# Fitting a nanobody to a patch of alanines and aspartates

How does a protein grip a surface that offers small hydrophobic side chains, acidic groups and exposed backbone side by side? Hydrophobic groups reward close packing, but any polar atom covered along the way needs a partner to replace the water it loses.

That is the problem posed by our target, an acetylserotonin O-methyltransferase dimerisation domain-containing protein from Verrucomicrobiota. Nothing here has been measured: structures and effects on binding are all computed.

Target: MSSRDINLDGTEISVIKALGFGSSDVSGADLIAHCADLPIAELIDCLQGLMGIGYVVSDKSSFYKQEEVQQAHFRVNSGYMKDLREALDPRPEVKKSKRVRRE

Starting nanobody: QVQLQESGGGLVQAGGSLRLSCAASGSTFSIAATGWYRQAPGKEREFVAAISRRGGTKYADSVKGRFTISRDNAKNTVYLQMNSLKPEDTAVYYCAVFMIGSPSLKYWGQGTQVTVSS

Here is the predicted structure of the unmutated complex.
Amino acid sequence: MSSRDINLDGTEISVIKALGFGSSDVSGADLIAHCADLPIAELIDCLQGLMGIGYVVSDKSSFYKQEEVQQAHFRVNSGYMKDLREALDPRPEVKKSKRVRRE
Amino acid sequence: QVQLQESGGGLVQAGGSLRLSCAASGSTFSIAATGWYRQAPGKEREFVAAISRRGGTKYADSVKGRFTISRDNAKNTVYLQMNSLKPEDTAVYYCAVFMIGSPSLKYWGQGTQVTVSS
Repeated sequence: MSSRDINLDGTEISVIKALGFGSSDVSGADLIAHCADLPIAELIDCLQGLMGIGYVVSDKSSFYKQEEVQQAHFRVNSGYMKDLREALDPRPEVKKSKRVRRE
Repeated sequence: QVQLQESGGGLVQAGGSLRLSCAASGSTFSIAATGWYRQAPGKEREFVAAISRRGGTKYADSVKGRFTISRDNAKNTVYLQMNSLKPEDTAVYYCAVFMIGSPSLKYWGQGTQVTVSS
């Protein structure tokens, strides 16, 4: 199921970057602040999707509004940290080659 | 390396207004977002409002419609305009900044006391 070809959209990248790869949970309040330019519905949808595929874990199994997210805690699943870190830190050759060919 | 200085706290009567300021210095061009939090005696620190680098804002439900967060990039200062203040808004208010490229790095101000008398 997990592969080296993790493909994250811009919202997923923003959320995973805001969580970081540390050992401590990130409070939902801090996550909301870090991602203040995302509509709360989009943040909620993204978190639920990332939890559903197992990249993110939380002490709350469900939440539907900002106040519920504020009281939850989140982190990147330790089982995916290496793969997600590599997906977020794209190799310069691959990224550069793609941009050059497309432009 | 960001230093934060809060100001604007004080004593105000219910229904009044205050404007808090969070002035940042140091590596300010690397700030991704700034938030305001508050902590009342005996309670946990809670989220109040935030503004992102791109200008997006969020507010806690308890302050929506009464508080406004804004930013002056020329002064590296984030403001919290607090109107229609209530005794339950009494707390120490803290600003925090979140850095680009270091998602675990967060810097806090020292806090400013807001006291709303009935």

Residues are numbered sequentially along each chain, without an antibody numbering scheme. The site centres on the target's helix from A29 to C35 and the loop after it. The nanobody meets it with its three binding loops, CDR1 to CDR3, and part of its framework. Each variant changes the incumbent, the best nanobody so far.

## K58R

In CDR2, K58 lies against the target's I32, A36 and I40 and hydrogen bonds to the backbone of A36 and L38. Can arginine do the same job?

Predicted affinity decreases, and the model cannot place the variant reliably. The positive charge remains, so the broad, flat tip of arginine may be a poor fit.

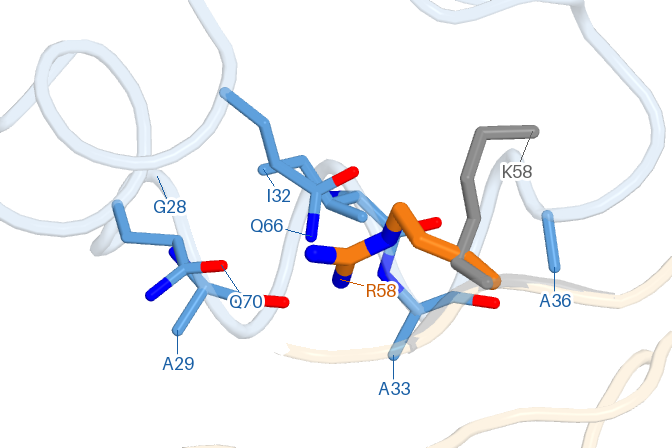
K58R overlaid on the earlier pose near target I32, A36 and Q66, with the old side chain gray, the new one orange and target residues blue. The close-ups each come from a single predicted structure, whose polar contacts are dashed; the text follows the consensus of the predictions, so the two can differ.

## F98Y

F98 in CDR3 rests on the target's D30, A33 and H34. What does an added hydroxyl do?

The variant is predicted to bind worse, with no dependable binding geometry. The hydroxyl may lack either room or a hydrogen-bond partner.

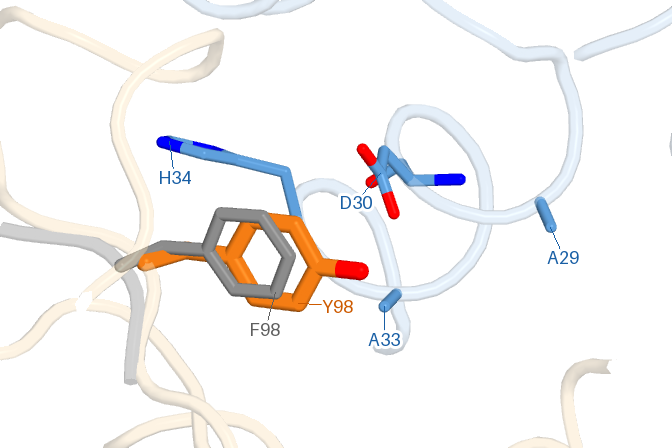
F98Y overlaid on the earlier pose beside target D30, A33 and H34.

## S52D and F98L

S52 in CDR2 touches the target's A36 and D37, while F98 covers D30, A33 and H34. How do aspartate and leucine fare in their places?

Predicted affinity decreases and the pose becomes uncertain. An acid beside the target's D37 could be repelled, and leucine lacks a flat ring, but the two effects cannot be separated here.

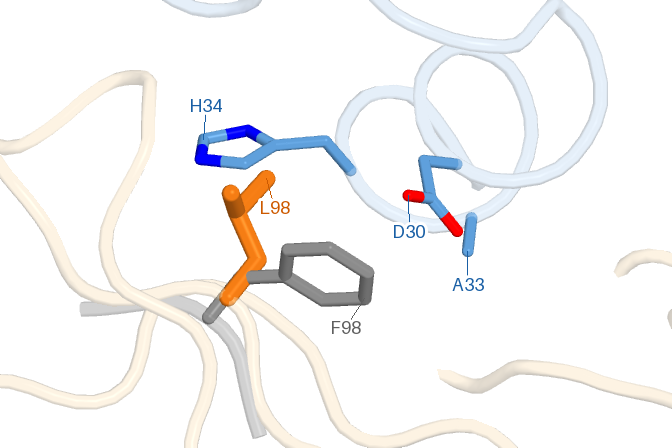
F98L overlaid on the earlier pose beside target D30, A33 and H34.

## A32K

A32 in CDR1 only grazes the target's H34. What happens with a long, positively charged lysine there?

Predicted affinity increases greatly, and this variant becomes the incumbent. K32 packs against the target's H34, although the nanobody's A33 loses contact with that histidine and its S52 with A36. Lysine probably covers surface that alanine cannot reach, and its charge may suit the acidic surroundings.

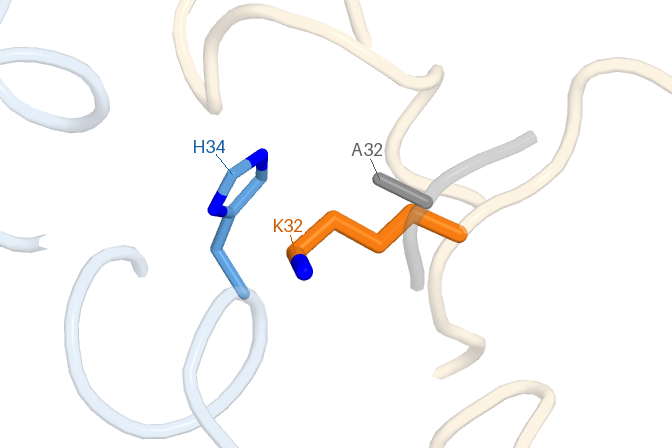
A32K beside target H34.

## K58Q and S102P

K58 holds the target's I32, I40 and the A36–L38 stretch, while S102 in CDR3 just brushes A18 and H34. What comes of a glutamine and a proline?

This variant is predicted to bind far worse, and no convincing complex emerges. Glutamine removes a charge and proline constrains the backbone; either could contribute.

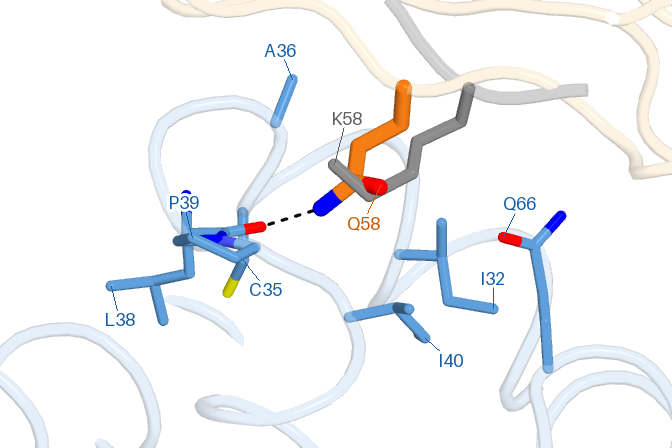
K58Q with target I32, A36, L38 and I40.

## K58Q

What does glutamine do by itself, given lysine's packing on the target's I32, A36 and I40 and its backbone hydrogen bonds?

Predicted affinity decreases, though less than with the pair, suggesting that proline adds a cost. Q58 keeps the bonds to the target's A36 and L38 and the packing on I32 and A36, but misses I40. Shorter reach and the missing charge are plausible causes.

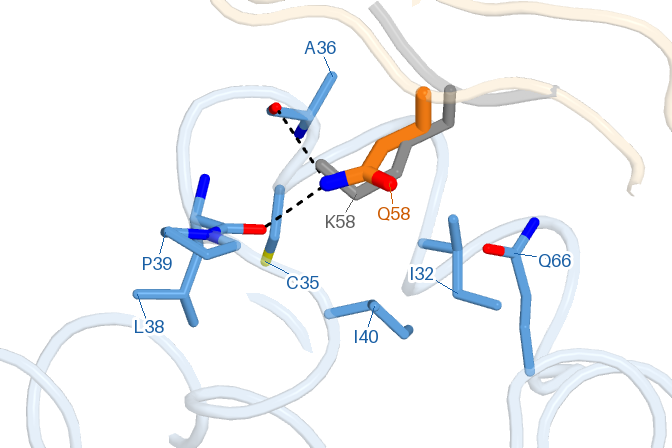
K58Q near target I32, A36, L38 and I40.

## I51D and S102T

I51 in CDR2 makes only glancing contact with the target's A36, as S102 does with A18 and H34. Do aspartate and threonine matter at such marginal positions?

The pair is predicted to bind better and joins K32 in the incumbent. D51 still only skims the target's A36, and T102 has no consistent partner. The nanobody's S52 now packs on A36 and D37 but loses its hydrogen bond to D37, and its R54 leaves D37 too. These contacts do not explain the gain, and neither change can take the credit alone.

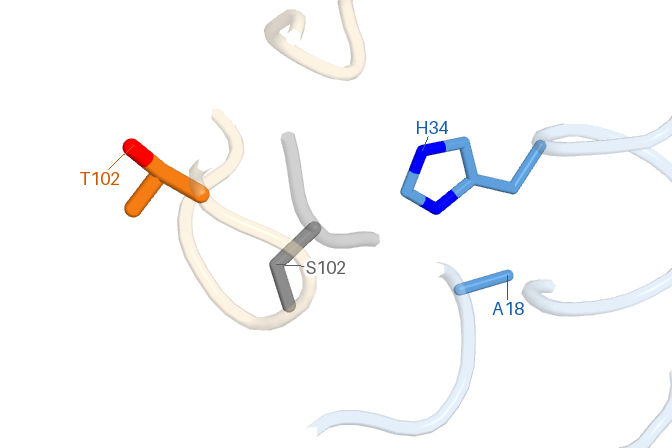
S102T with target A18 and H34.

## S52Y and K58Y

S52 sits against the target's A36 and D37, and K58 against I32, A36, I40 and the loop backbone. Can two tyrosines take over?

Predicted affinity decreases sharply, leaving no trustworthy pose. Two rings may crowd the target's loop, though their separate roles are unknown.

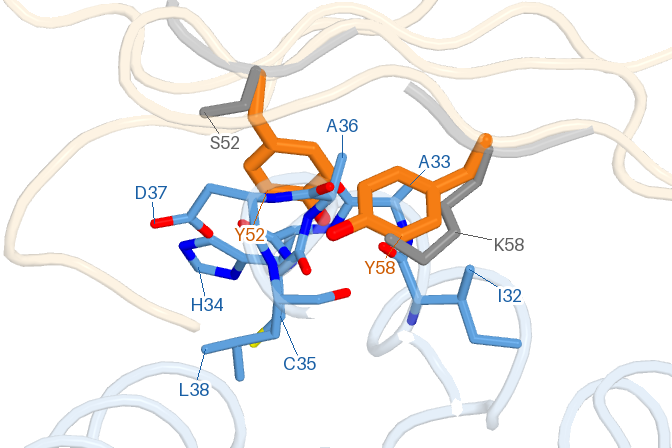
S52Y and K58Y overlaid on the earlier pose near target I32, A36, D37 and L38.

## K58Q alongside D51 and T102

K58 still touches the target's I32, A36 and I40 and bonds to its backbone. Does glutamine behave differently in the current incumbent?

It is predicted to bind much worse, and this time the model cannot settle on a pose. The same change costs more in this background, for reasons the contacts do not reveal.

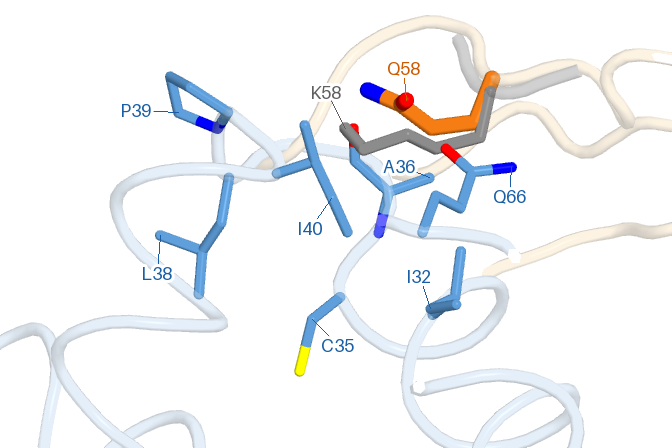
K58Q overlaid on the earlier pose near target I32, A36, L38 and I40.

## A50E

A50 in CDR2 meets the target's A33, one alanine against another. What does glutamate do here?

Predicted affinity decreases steeply, and the docking is unreliable. Two alanines in contact imply a close approach, probably with little space or water for a carboxylate.

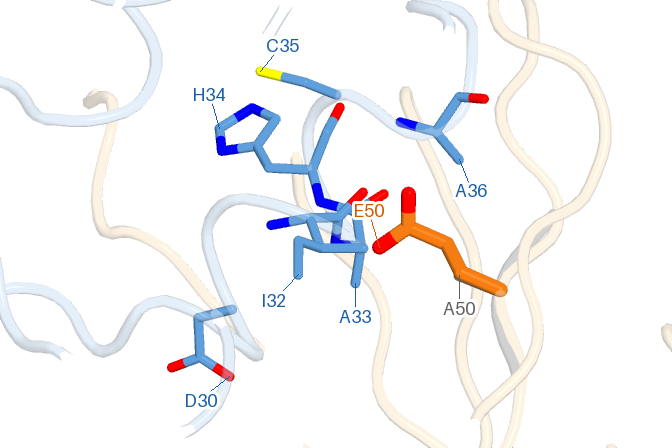
A50E overlaid on the earlier pose near target D30, A33 and A36.

## S52P

S52 nestles against the target's A36 and D37. Can proline, also compact, stand in?

The variant is predicted to bind far worse, with no clear placement. Small size is apparently not enough: proline removes both the hydroxyl and the backbone NH, and may distort CDR2.

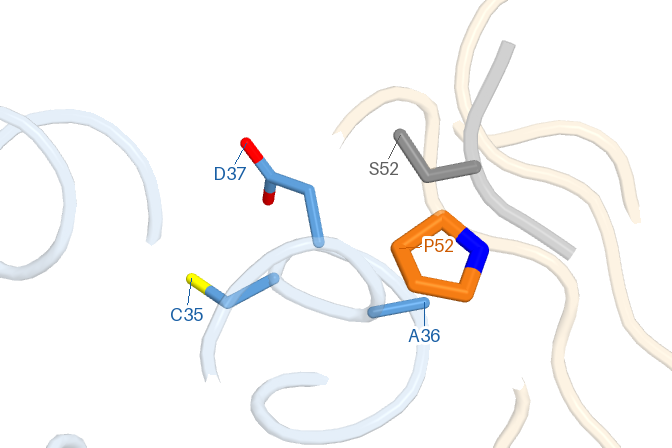
S52P overlaid on the earlier pose beside target C35, A36 and D37.

## P103V

P103 in CDR3 leans on the target's K17, A18 and G20. What follows when valine replaces it?

Predicted affinity increases, and V103 is carried forward with K32, D51 and T102. It makes a backbone-to-backbone hydrogen bond with the target's A18 and packs on A18, V26, D30, L31 and H34. Valine has the backbone NH that proline lacks, which probably allows that bond, while its branched side chain suits the hydrophobic V26 and L31.

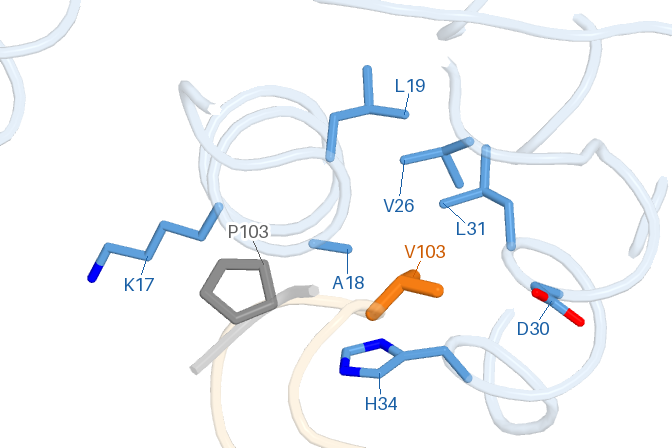
P103V among target A18, V26, D30, L31 and H34.

## F98L

F98 still spans the target's D30, A33 and H34. How does leucine perform without an accompanying change at position 52?

Predicted affinity decreases markedly, and the pose is left in doubt. Hydrophobicity alone seems insufficient; leucine probably cannot reproduce the ring's flat contact with the helix.

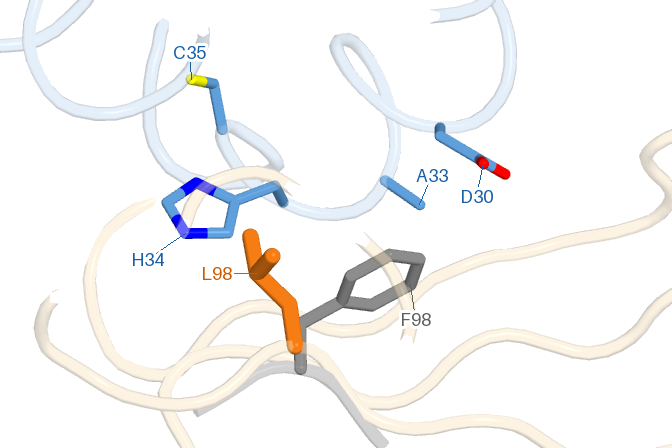
F98L overlaid on the earlier pose near target D30, A33 and H34.

## K58L

K58 combines packing on the target's I32, A36 and I40 with hydrogen bonds to its backbone. What does a purely hydrophobic side chain offer?

Leucine is predicted to bind much worse. It still touches the target's I32 and A36, but loses I40 and both backbone bonds. Elsewhere, the nanobody's K32 and G101 lose hydrogen bonds to H34, and its F47 leaves A29. Position 58 may therefore help seat the whole interface.

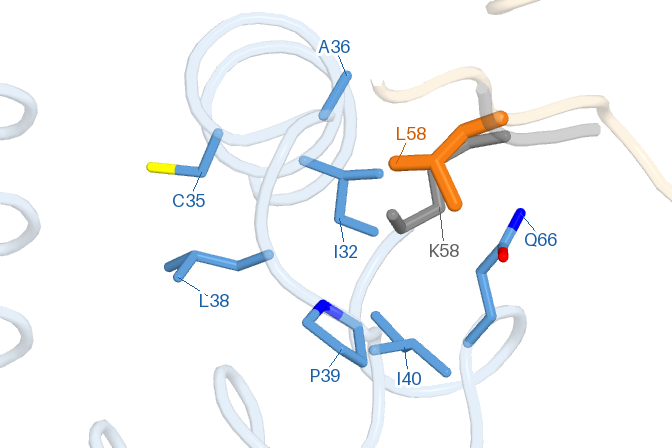
K58L with target I32, A36, L38 and I40.

## K58N

Asparagine can donate hydrogen bonds. Can it replace K58 against the target's I32, I40 and the A36–L38 backbone?

Predicted affinity decreases a great deal, with no credible arrangement of the complex. Asparagine is neutral and probably too short to cover the hydrophobic residues while reaching the backbone.

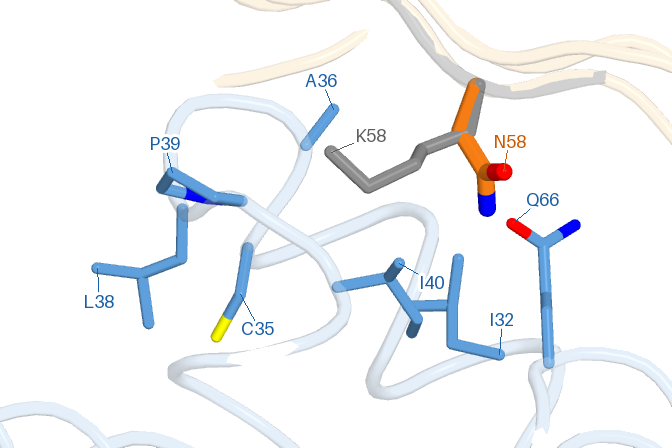
K58N overlaid on the earlier pose near target I32, A36, L38 and I40.

## M99L and G101L

M99 and G101 in CDR3 each hydrogen bond through their backbone to the target's H34. What do two leucines change?

The pair is predicted to bind worse. L99 keeps its bond, but L101 loses it and only skims the target's K17, A18 and H34. A new salt bridge from the nanobody's R54 to the target's D37 does not compensate. Glycine may permit a bend that leucine resists, though neither change is tested alone.

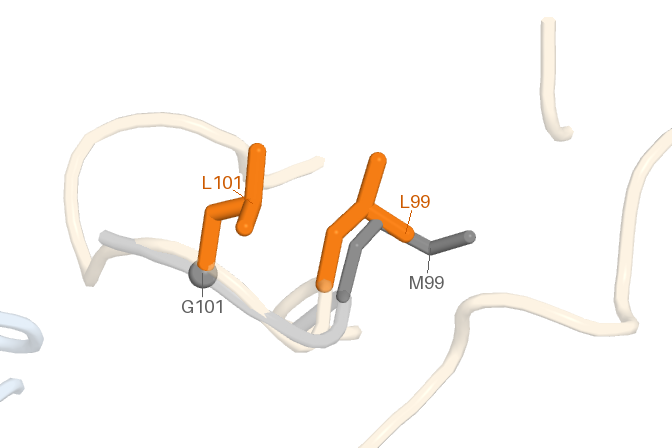
M99L and G101L, with no target residue close enough to be drawn.

## F98W

F98 presents a single ring to the target's D30, A33 and H34. How does tryptophan's double ring compare?

Predicted affinity decreases strongly, and the model finds no firm pose. With tyrosine and leucine also losing, this spot appears closely matched to phenylalanine's size and shape.

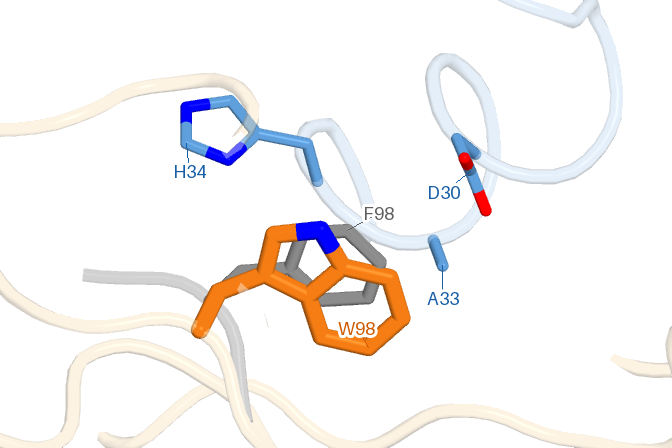
F98W beside target D30, A33 and H34.

## S52R

S52 touches the target's A36 and the acidic D37. What does a positively charged arginine do there?

It is predicted to bind far worse, and its position on the target is unresolved. Any attraction to the aspartate is probably outweighed by bulk in a tight space.

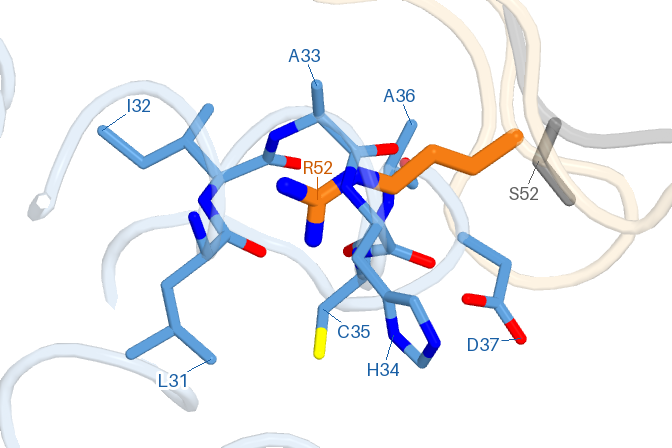
S52R overlaid on the earlier pose near target A33, A36 and D37.

## What this target wants from a binder

The best design overall carries A32K, I51D, S102T and P103V. It is predicted to bind far better than the starting nanobody, with a confidently modelled interface.

Final nanobody: QVQLQESGGGLVQAGGSLRLSCAASGSTFSIKATGWYRQAPGKEREFVAADSRRGGTKYADSVKGRFTISRDNAKNTVYLQMNSLKPEDTAVYYCAVFMIGTVSLKYWGQGTQVTVSS

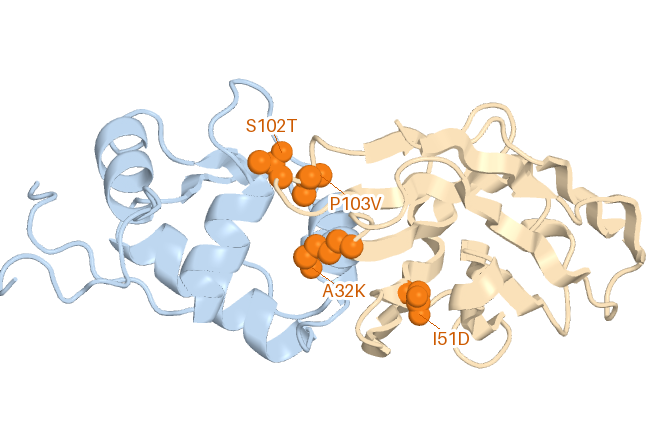
The whole final complex, with the target pale blue, the nanobody pale orange and side chains that differ from the start as orange spheres.

The predictions favor surrounding the target's H34. In the final model, the nanobody's K32, A33, F98 and V103 pack against it, while the backbones of M99 and G101 hydrogen bond to it. Position 98 does best with phenylalanine. At 103, valine supplies hydrophobic packing and a backbone bond to the target's A18.

They also favor polar partners for the target's acids and exposed backbone. The nanobody's K32 bonds to the backbone of H34 and forms a salt bridge with D37, while its Y37 and K106 engage D30. At 58, lysine beats every replacement tried, probably because it combines a slender chain for the target's I32 and I40 with a charged tip for the loop backbone.

Where the nanobody approaches the target's A33, A36 and D37, the predictions favor alanine at 50 and serine at 52. The things to avoid are a bulky acid at 50, arginine or proline at 52, and trading K58 or F98 for a side chain that is only chemically similar.